# Point mutations in a minibinder against ferredoxin

A loop phenylalanine stands out at the binding site of this ferredoxin, offering an aromatic ring among mostly small or charged neighbors. A second loop and several short helices complete the site, which a 72-residue minibinder covers with two helices. All structures and binding effects described here are computed, and none is measured.

Target sequence: MVVSGLTVQIDRSKCAGFKDCLGIAPGILDLGDDGIVRVIETEGVDREAFLEACSVCPVDVFVVLDEKGRQLIPR

Starting binder sequence: SPNERRARAGLARIRERYEPETSRIVSTIPRLFMAGRTGSAEYLAANRRLEPLKRIINRAVQEVLDDKERRQ

Co-folded model of the target and the binder:
Amino acid sequence: MVVSGLTVQIDRSKCAGFKDCLGIAPGILDLGDDGIVRVIETEGVDREAFLEACSVCPVDVFVVLDEKGRQLIPR
Amino acid sequence: SPNERRARAGLARIRERYEPETSRIVSTIPRLFMAGRTGSAEYLAANRRLEPLKRIINRAVQEVLDDKERRQ
């Protein structure tokens, strides 16, 4: 999926429901009814806040690439 | 499915074991990030403490996922 020009991949099978990412990007990420993280906003997203939220995931469910395909997350 | 529920329960146990530790480390990050302190020693130390904990957690998660795959 794409979030403010970033390519975002979420490995849903790894998400244990840690809430650490939600504290940094509460308007961008939340937990669905199944307890698995999802993106709830894709337009006009603060890229730095989003990358920071993804980076603190204890299980590294996120892979984020820039517009040139360079991996930004994991760092 | 019973296999999926078993895997989800395993992940929940990992979260319950480690979330107090990850939460303590991560709780400082929103304040430092909002303050523009992402180059500070405090911010860098928080990320350094989180890294080895992530490795432990990821190994545990991978064992749950490997077990789920073996049962399919």

Binder helix 1 runs from the target loop bearing that phenylalanine, Phe18, toward target Ile24, Ala49 and Glu52. Helix 2 returns across target Ser55 to Asp60 and reaches Ser13. Every mutation is in the binder, and each mutant is compared with the parent sequence, meaning the best design up to that point.

## 1. Glu19Asp

Binder Glu19, in helix 1, rests against target Phe18 and hydrogen bonds to the backbone of target Lys19. The Glu19Asp change seems to hurt predicted binding badly.

Asp19 has no lasting contact with the target. Binder Arg15 also loses its packing against target Ala16 and Gly17, and binder Tyr18 replaces Thr22 as the hydrogen-bond partner of target Asp20. Since the charge is unchanged, the shorter reach is the likely cause.

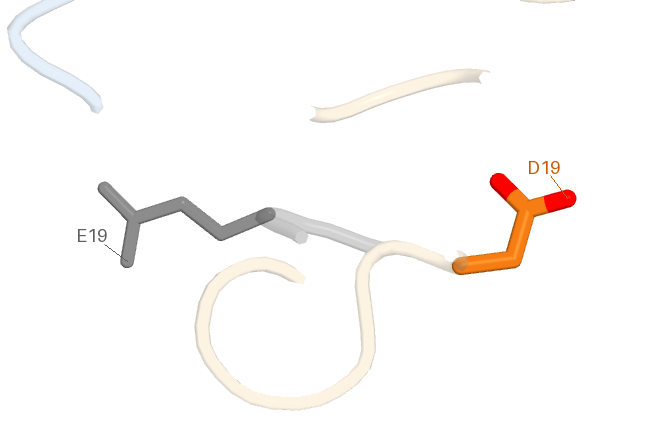
Glu19Asp is shown with the old binder laid onto the new pose, the old side chain gray and the new one orange; target residues, blue in close-ups, are too distant to be drawn here. Only one of the repeated predictions is pictured each time, with dashes for its possible hydrogen bonds; only those that persist from model to model count as bonds in the text.

## 2. Lys54Glu

Binder Lys54, in helix 2, forms a salt bridge with target Asp60, hydrogen bonds to the backbone of Ser55 and Cys57, and lies against Pro58. Computed against the parent sequence, Lys54Glu is strongly negative for binding.

The mutant cannot be placed reliably on the target. A carboxylate probably repels target Asp60, and it cannot donate hydrogen bonds to backbone carbonyls as lysine does.

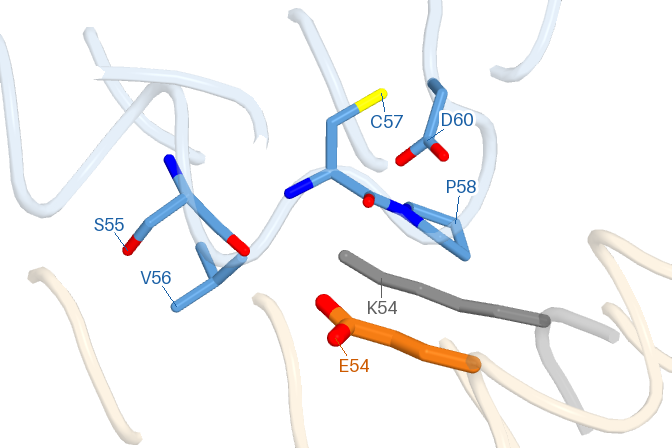
Lys54Glu is shown with target Ser55, Val56, Cys57, Pro58 and Asp60.

## 3. Tyr18Phe

Binder Tyr18, in helix 1, touches target Phe18. With Tyr18Phe in place, the binder appears to match the parent sequence in predicted affinity, and tyrosine is retained.

The new ring still meets the target's ring, although binder Glu19 loses its hydrogen bond to the target backbone. Both that bond and the tyrosine hydroxyl therefore seem dispensable.

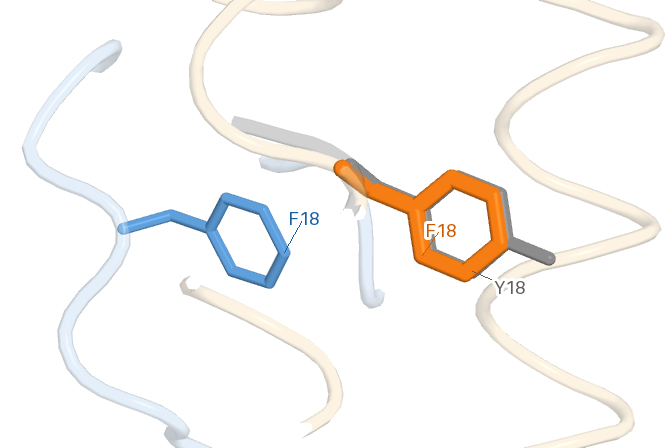
Binder mutation Tyr18Phe is shown with target Phe18.

## 4. Thr22Ser

Binder Thr22, in helix 1, hydrogen bonds to target Asp20 and contacts target Pro58. According to the prediction, the Thr22Ser mutant binds about as well as the parent sequence, which stays unchanged.

Ser22 keeps the hydrogen bond and gives up the proline contact, suggesting that the threonine methyl group contributes little.

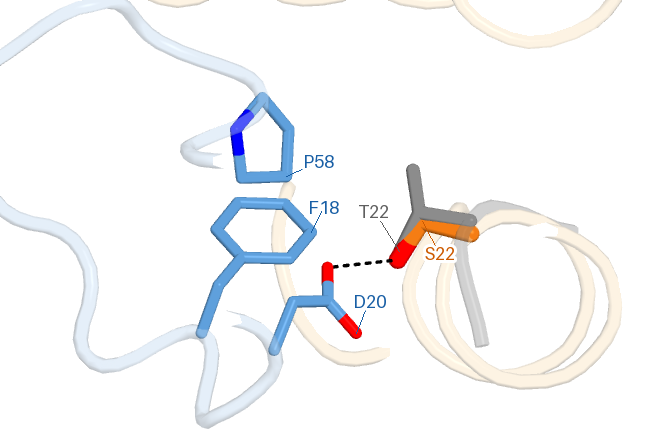
Thr22Ser is shown with target Phe18, Asp20 and Pro58.

## 5. Leu11Tyr

Binder Leu11, in helix 1, sits against target Ala16. When Leu11Tyr is put into the binder, predicted affinity falls sharply.

No well-defined binding arrangement emerges, so the contacts of tyrosine cannot be assigned. Its long, rigid side chain may be too large for the space beside the target loop.

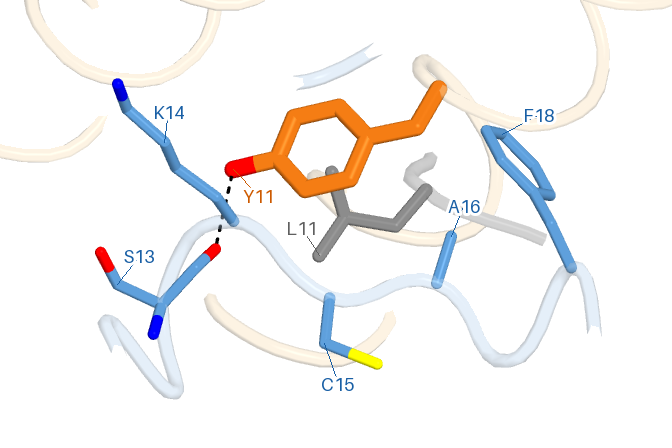
Leu11Tyr is shown with target Ser13, Lys14, Cys15, Ala16 and Phe18.

## 6. Leu11Ile

The same binder leucine, in contact with target Ala16, is now exchanged for its isomer. Leu11Ile seems to weaken predicted binding.

Ile11 still reaches Ala16, but binder Arg8 trades its packing against target Ile36 for a hydrogen bond to the Ser13 backbone. Binder Tyr18 leaves target Phe18, and binder Glu19 loses its backbone hydrogen bond. Together with the tyrosine mutant, this suggests that position 11 is sensitive to shape as well as size.

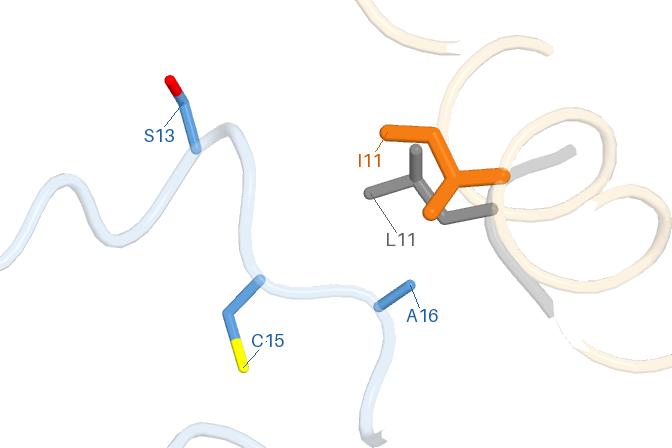
Leu11Ile is shown with target Ser13, Cys15 and Ala16.

## 7. Ile57Leu

Binder Ile57 contacts target Phe18 from helix 2. The computed comparison of Ile57Leu with the parent sequence is positive for binding, and the mutation is carried forward.

Leu57 touches both Phe18 and Pro58 of the target, and binder Val61 gains contact with target Val59. Moving the branch point outward probably lets the side chain span the target loops. This apparently outweighs the loss of the contacts that binder Tyr18, Glu19 and Ile29 make with target Phe18, Lys19 and Ile24, respectively.

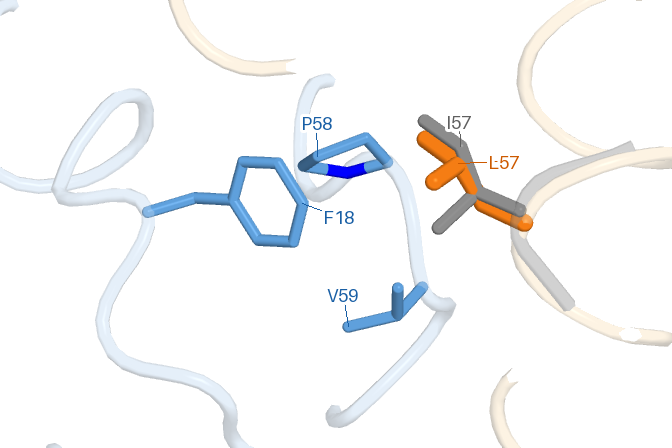
Ile57Leu is shown with target Phe18, Pro58 and Val59.

## 8. Met34Phe

Binder Met34, in helix 1, has no persistent contact with the target. With Met34Phe in place, the binder is predicted to outbind the parent sequence, and the mutation joins Ile57Leu.

Phe34 lies against target Ile24 and Ala49. The broad, rigid ring probably covers a hydrophobic patch on which the flexible methionine does not settle, extending the interface without costing other contacts.

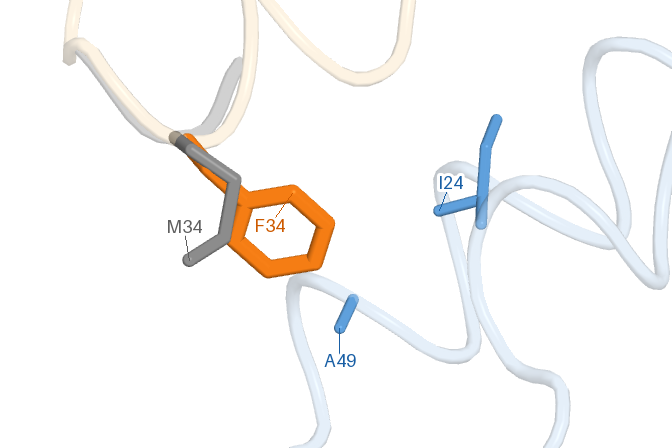
Met34Phe is shown with target Ile24 and Ala49.

## 9. Arg15Val

Binder Arg15, in helix 1, stretches along target Ala16, Gly17 and Phe18 and hydrogen bonds to the Ala16 backbone. According to the prediction, the Arg15Val mutant binds far worse than the parent sequence.

Val15 retains contact with Gly17 and Phe18 but loses Ala16 altogether. Binder Arg8, Ile29 and Tyr43 also lose packing. The loop seems to need a long side chain that both covers it and donates a hydrogen bond to its backbone.

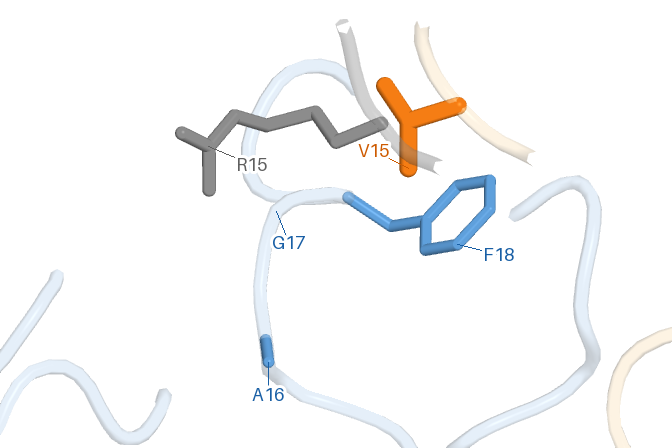
Arg15Val is shown with target Ala16, Gly17 and Phe18.

## 10. Asn58Gln

In the current parent sequence, Asn58 of helix 2 touches target Val59 and Asp60 and hydrogen bonds to the latter. When Asn58Gln is introduced, predicted affinity holds, and asparagine is retained.

Gln58 preserves the Val59 contact and the hydrogen bond. Its flexibility probably accommodates the extra methylene group.

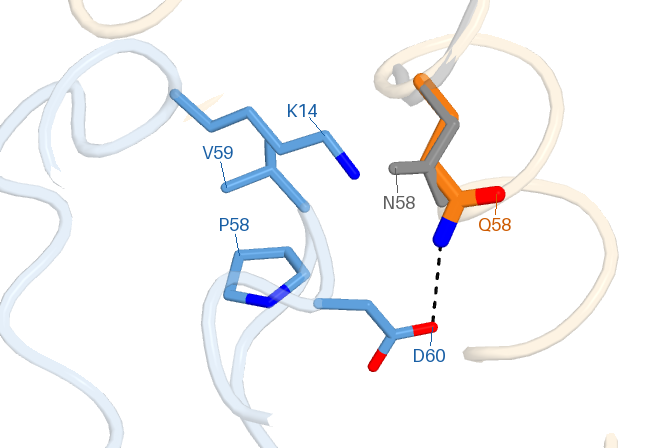
Asn58Gln is shown with target Lys14, Pro58, Val59 and Asp60.

## 11. Lys54Phe

Binder Lys54 still pairs with target Asp60, contacts Pro58 and hydrogen bonds to the Ser55 backbone. The Lys54Phe change seems to damage predicted binding severely.

As with glutamate, the bound position becomes uncertain. Phenylalanine introduces no charge repulsion, so the common cause is more likely the loss of the lysine ammonium group, for which hydrophobic bulk does not compensate.

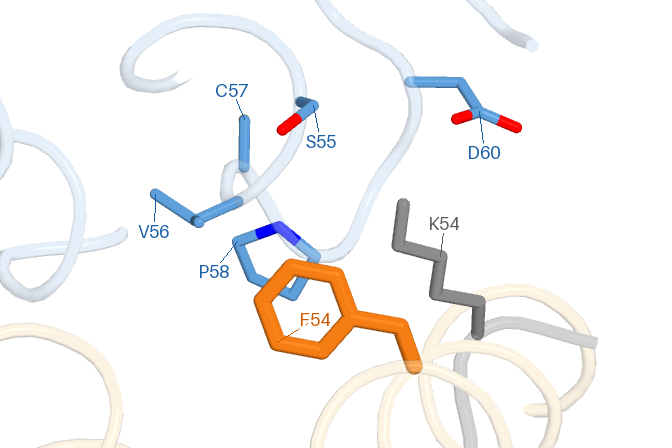
Lys54Phe is shown with target Ser55, Val56, Cys57, Pro58 and Asp60.

## 12. Asn58Phe

Asn58Phe places an aromatic ring where the binder's asparagine contacts target Val59 and hydrogen bonds to Asp60. Relative to the parent sequence, the computed outcome is negative for binding.

Phe58 finds no stable partner, although binder Tyr18 and Glu19 recover their contacts with target Phe18 and Lys19. The ring is probably too bulky or rigid to lie along this loop as asparagine and glutamine do.

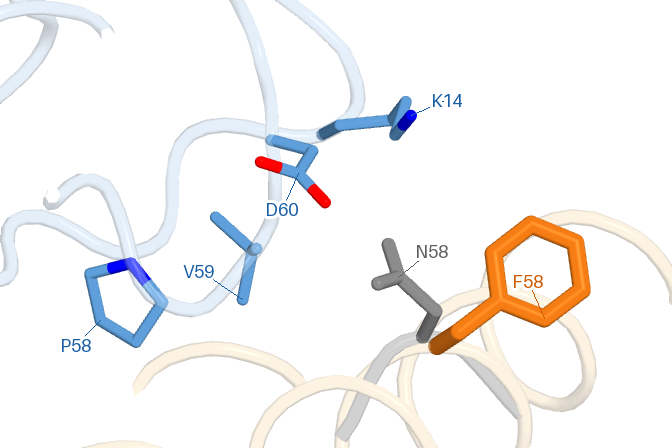
Asn58Phe is shown with target Lys14, Pro58, Val59 and Asp60.

## 13. Phe33Trp

Binder Phe33, in helix 1, rests on Glu48, Ala49 and Glu52 of a target helix. With Phe33Trp in place, the binder appears to underperform the parent sequence in predicted binding.

Trp33 keeps those partners and adds target Ile24. However, binder Phe34 loses target Ala49, and binder Ile29 exchanges target Glu52 for Ile24. The larger indole may crowd its neighbors, offsetting its own wider contact.

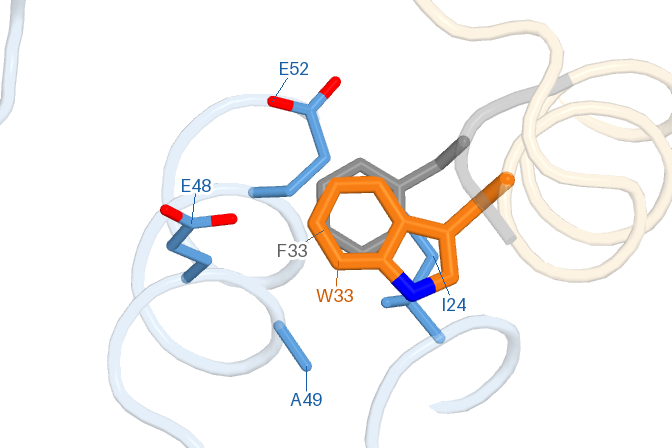
Phe33Trp is shown with target Ile24, Glu48, Ala49 and Glu52.

## 14. Arg15Gly

Arg15Gly removes the binder side chain that lies along target Ala16 to Phe18 and hydrogen bonds to the Ala16 backbone. The mutant is predicted to bind much more weakly than the parent sequence.

Gly15 only grazes target Gly17 and Phe18, and the binder shifts. Its Arg8 releases target Cys15 and Ile36, and its Leu11 leaves Ala16. Taken with the valine mutant, this suggests that arginine anchors this end of helix 1, which glycine may also destabilize.

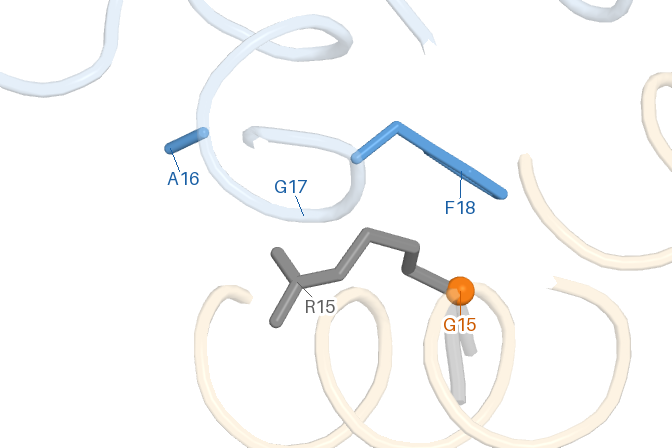
Arg15Gly is shown with target Ala16, Gly17 and Phe18.

## 15. Leu65Thr

Binder Leu65, late in helix 2, leans against target Ser13. When Leu65Thr is put into the binder, predicted affinity drops steeply.

Thr65 makes only marginal contact with Ser13, while binder Tyr18 regains target Phe18. Threonine's shorter reach and lower helix propensity may both contribute, but the contacts alone do not explain so large an effect.

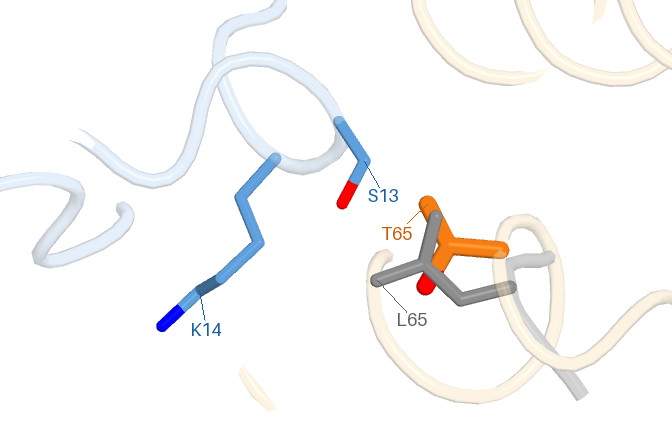
Leu65Thr is shown with target Ser13 and Lys14.

## 16. Pro30Arg

Binder Pro30 lies within helix 1 and touches target Ile24. The Pro30Arg change seems to help predicted binding, and this mutant becomes the parent sequence.

Arg30 contacts the same isoleucine and forms no salt bridge, while binder Ile29 loses target Glu52, so the contacts do not account for the gain. Replacing proline may regularize the helix, and a positive charge may suit the acidic target at longer range.

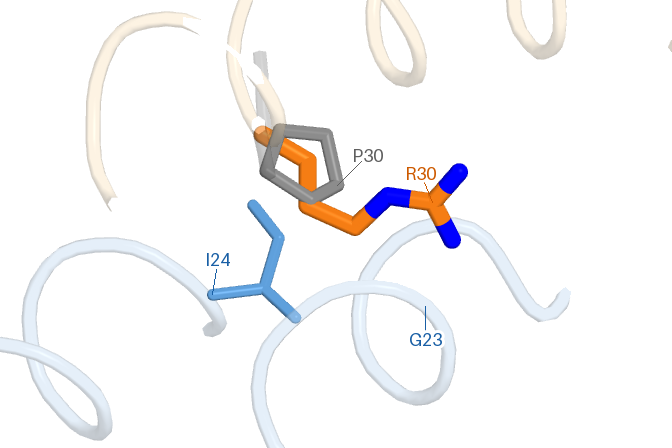
Pro30Arg is shown with target Gly23 and Ile24.

## 17. Asn47Asp

Binder Asn47, in helix 2, makes no sustained contact with the target. Computed against the parent sequence, Asn47Asp is neutral for binding and is not adopted.

Asp47 likewise stays clear of the target, probably too far away for its charge to matter.

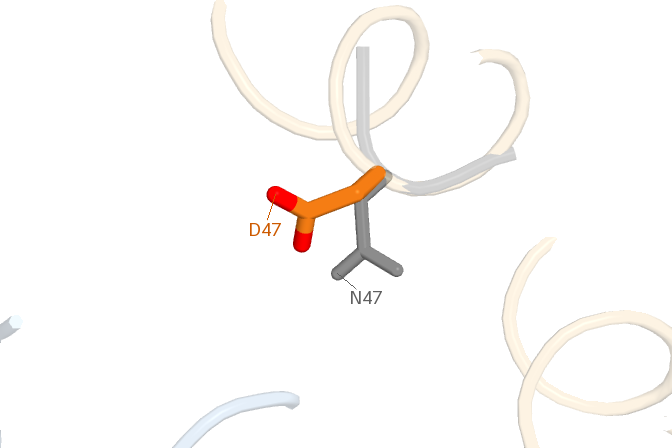
Asn47Asp is shown with no target residue near enough to be drawn.

## 18. Asn58Met

Binder Asn58 now touches target Val59 and hydrogen bonds to Asp60. With Asn58Met in place, the binder is expected to match the parent sequence, and asparagine again stays.

Met58 lies against both residues without the hydrogen bond. Binder Lys54 gains packing against target Asp60, while binder Val61 loses target Val59. Across the mutants at position 58, the ability to lie along the loop seems more important than polarity.

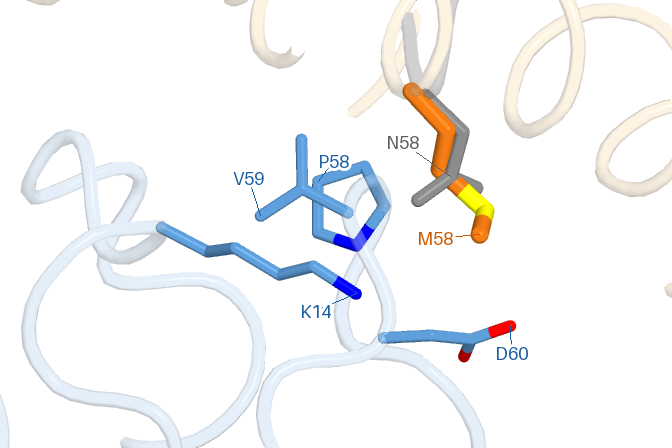
Asn58Met is shown with target Lys14, Pro58, Val59 and Asp60.

## 19. Ile29Lys

Binder Ile29, in helix 1, contacts target Val56 at this stage. According to the prediction, the Ile29Lys mutant binds much like the parent sequence, so isoleucine remains.

Lys29 keeps that contact and forms a salt bridge with target Glu52, but binder Leu50 loses Val56. The lost packing, or the cost of desolvating the charges, may cancel the benefit of the ion pair.

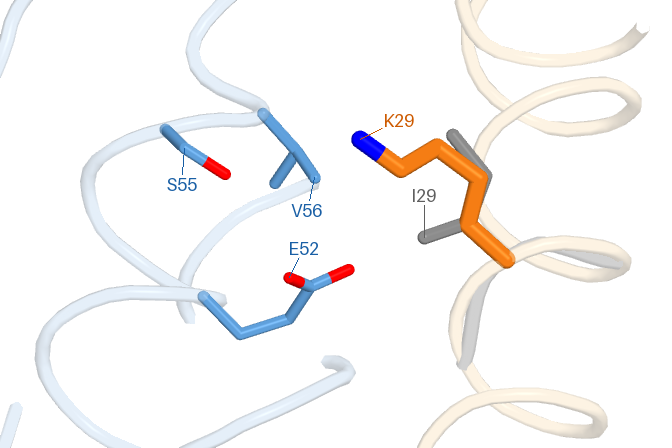
Ile29Lys is shown with target Glu52, Ser55 and Val56.

## The resulting design and the target's preferences

The best design combines Pro30Arg, Met34Phe and Ile57Leu. It is predicted to bind far better than the starting sequence, and its interface is modelled with confidence.

Final binder sequence: SPNERRARAGLARIRERYEPETSRIVSTIRRLFFAGRTGSAEYLAANRRLEPLKRILNRAVQEVLDDKERRQ

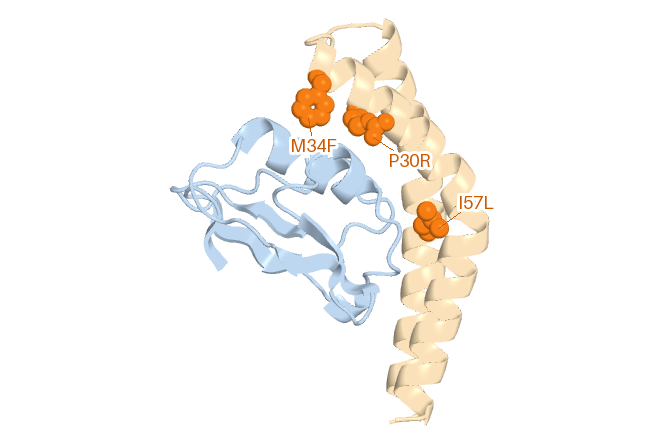
The whole final complex is shown with the target pale blue, the binder pale orange and the side chains that differ from the start as orange spheres.

The predictions favor long, positively charged side chains against the target loops: binder Arg15 along Ala16 to Phe18, and binder Lys54 between Asp60 and the Ser55 backbone. Around them, they favor leucine at binder positions 11, 57 and 65, and a glutamate at position 19 long enough to reach target Phe18. Over the target patch formed by Ile24 and Ala49, they prefer phenylalanine at binder positions 33 and 34, with arginine in place of proline at 30.

There is more freedom at binder positions 18, 22, 29 and 47, and position 58 accepts flexible side chains, whether polar or nonpolar. The changes to avoid, as predicted, are shortening binder residues 15, 19 or 65, removing the positive charge at 54, placing isoleucine or tyrosine at 11, enlarging the ring at 33, and introducing a ring at 58.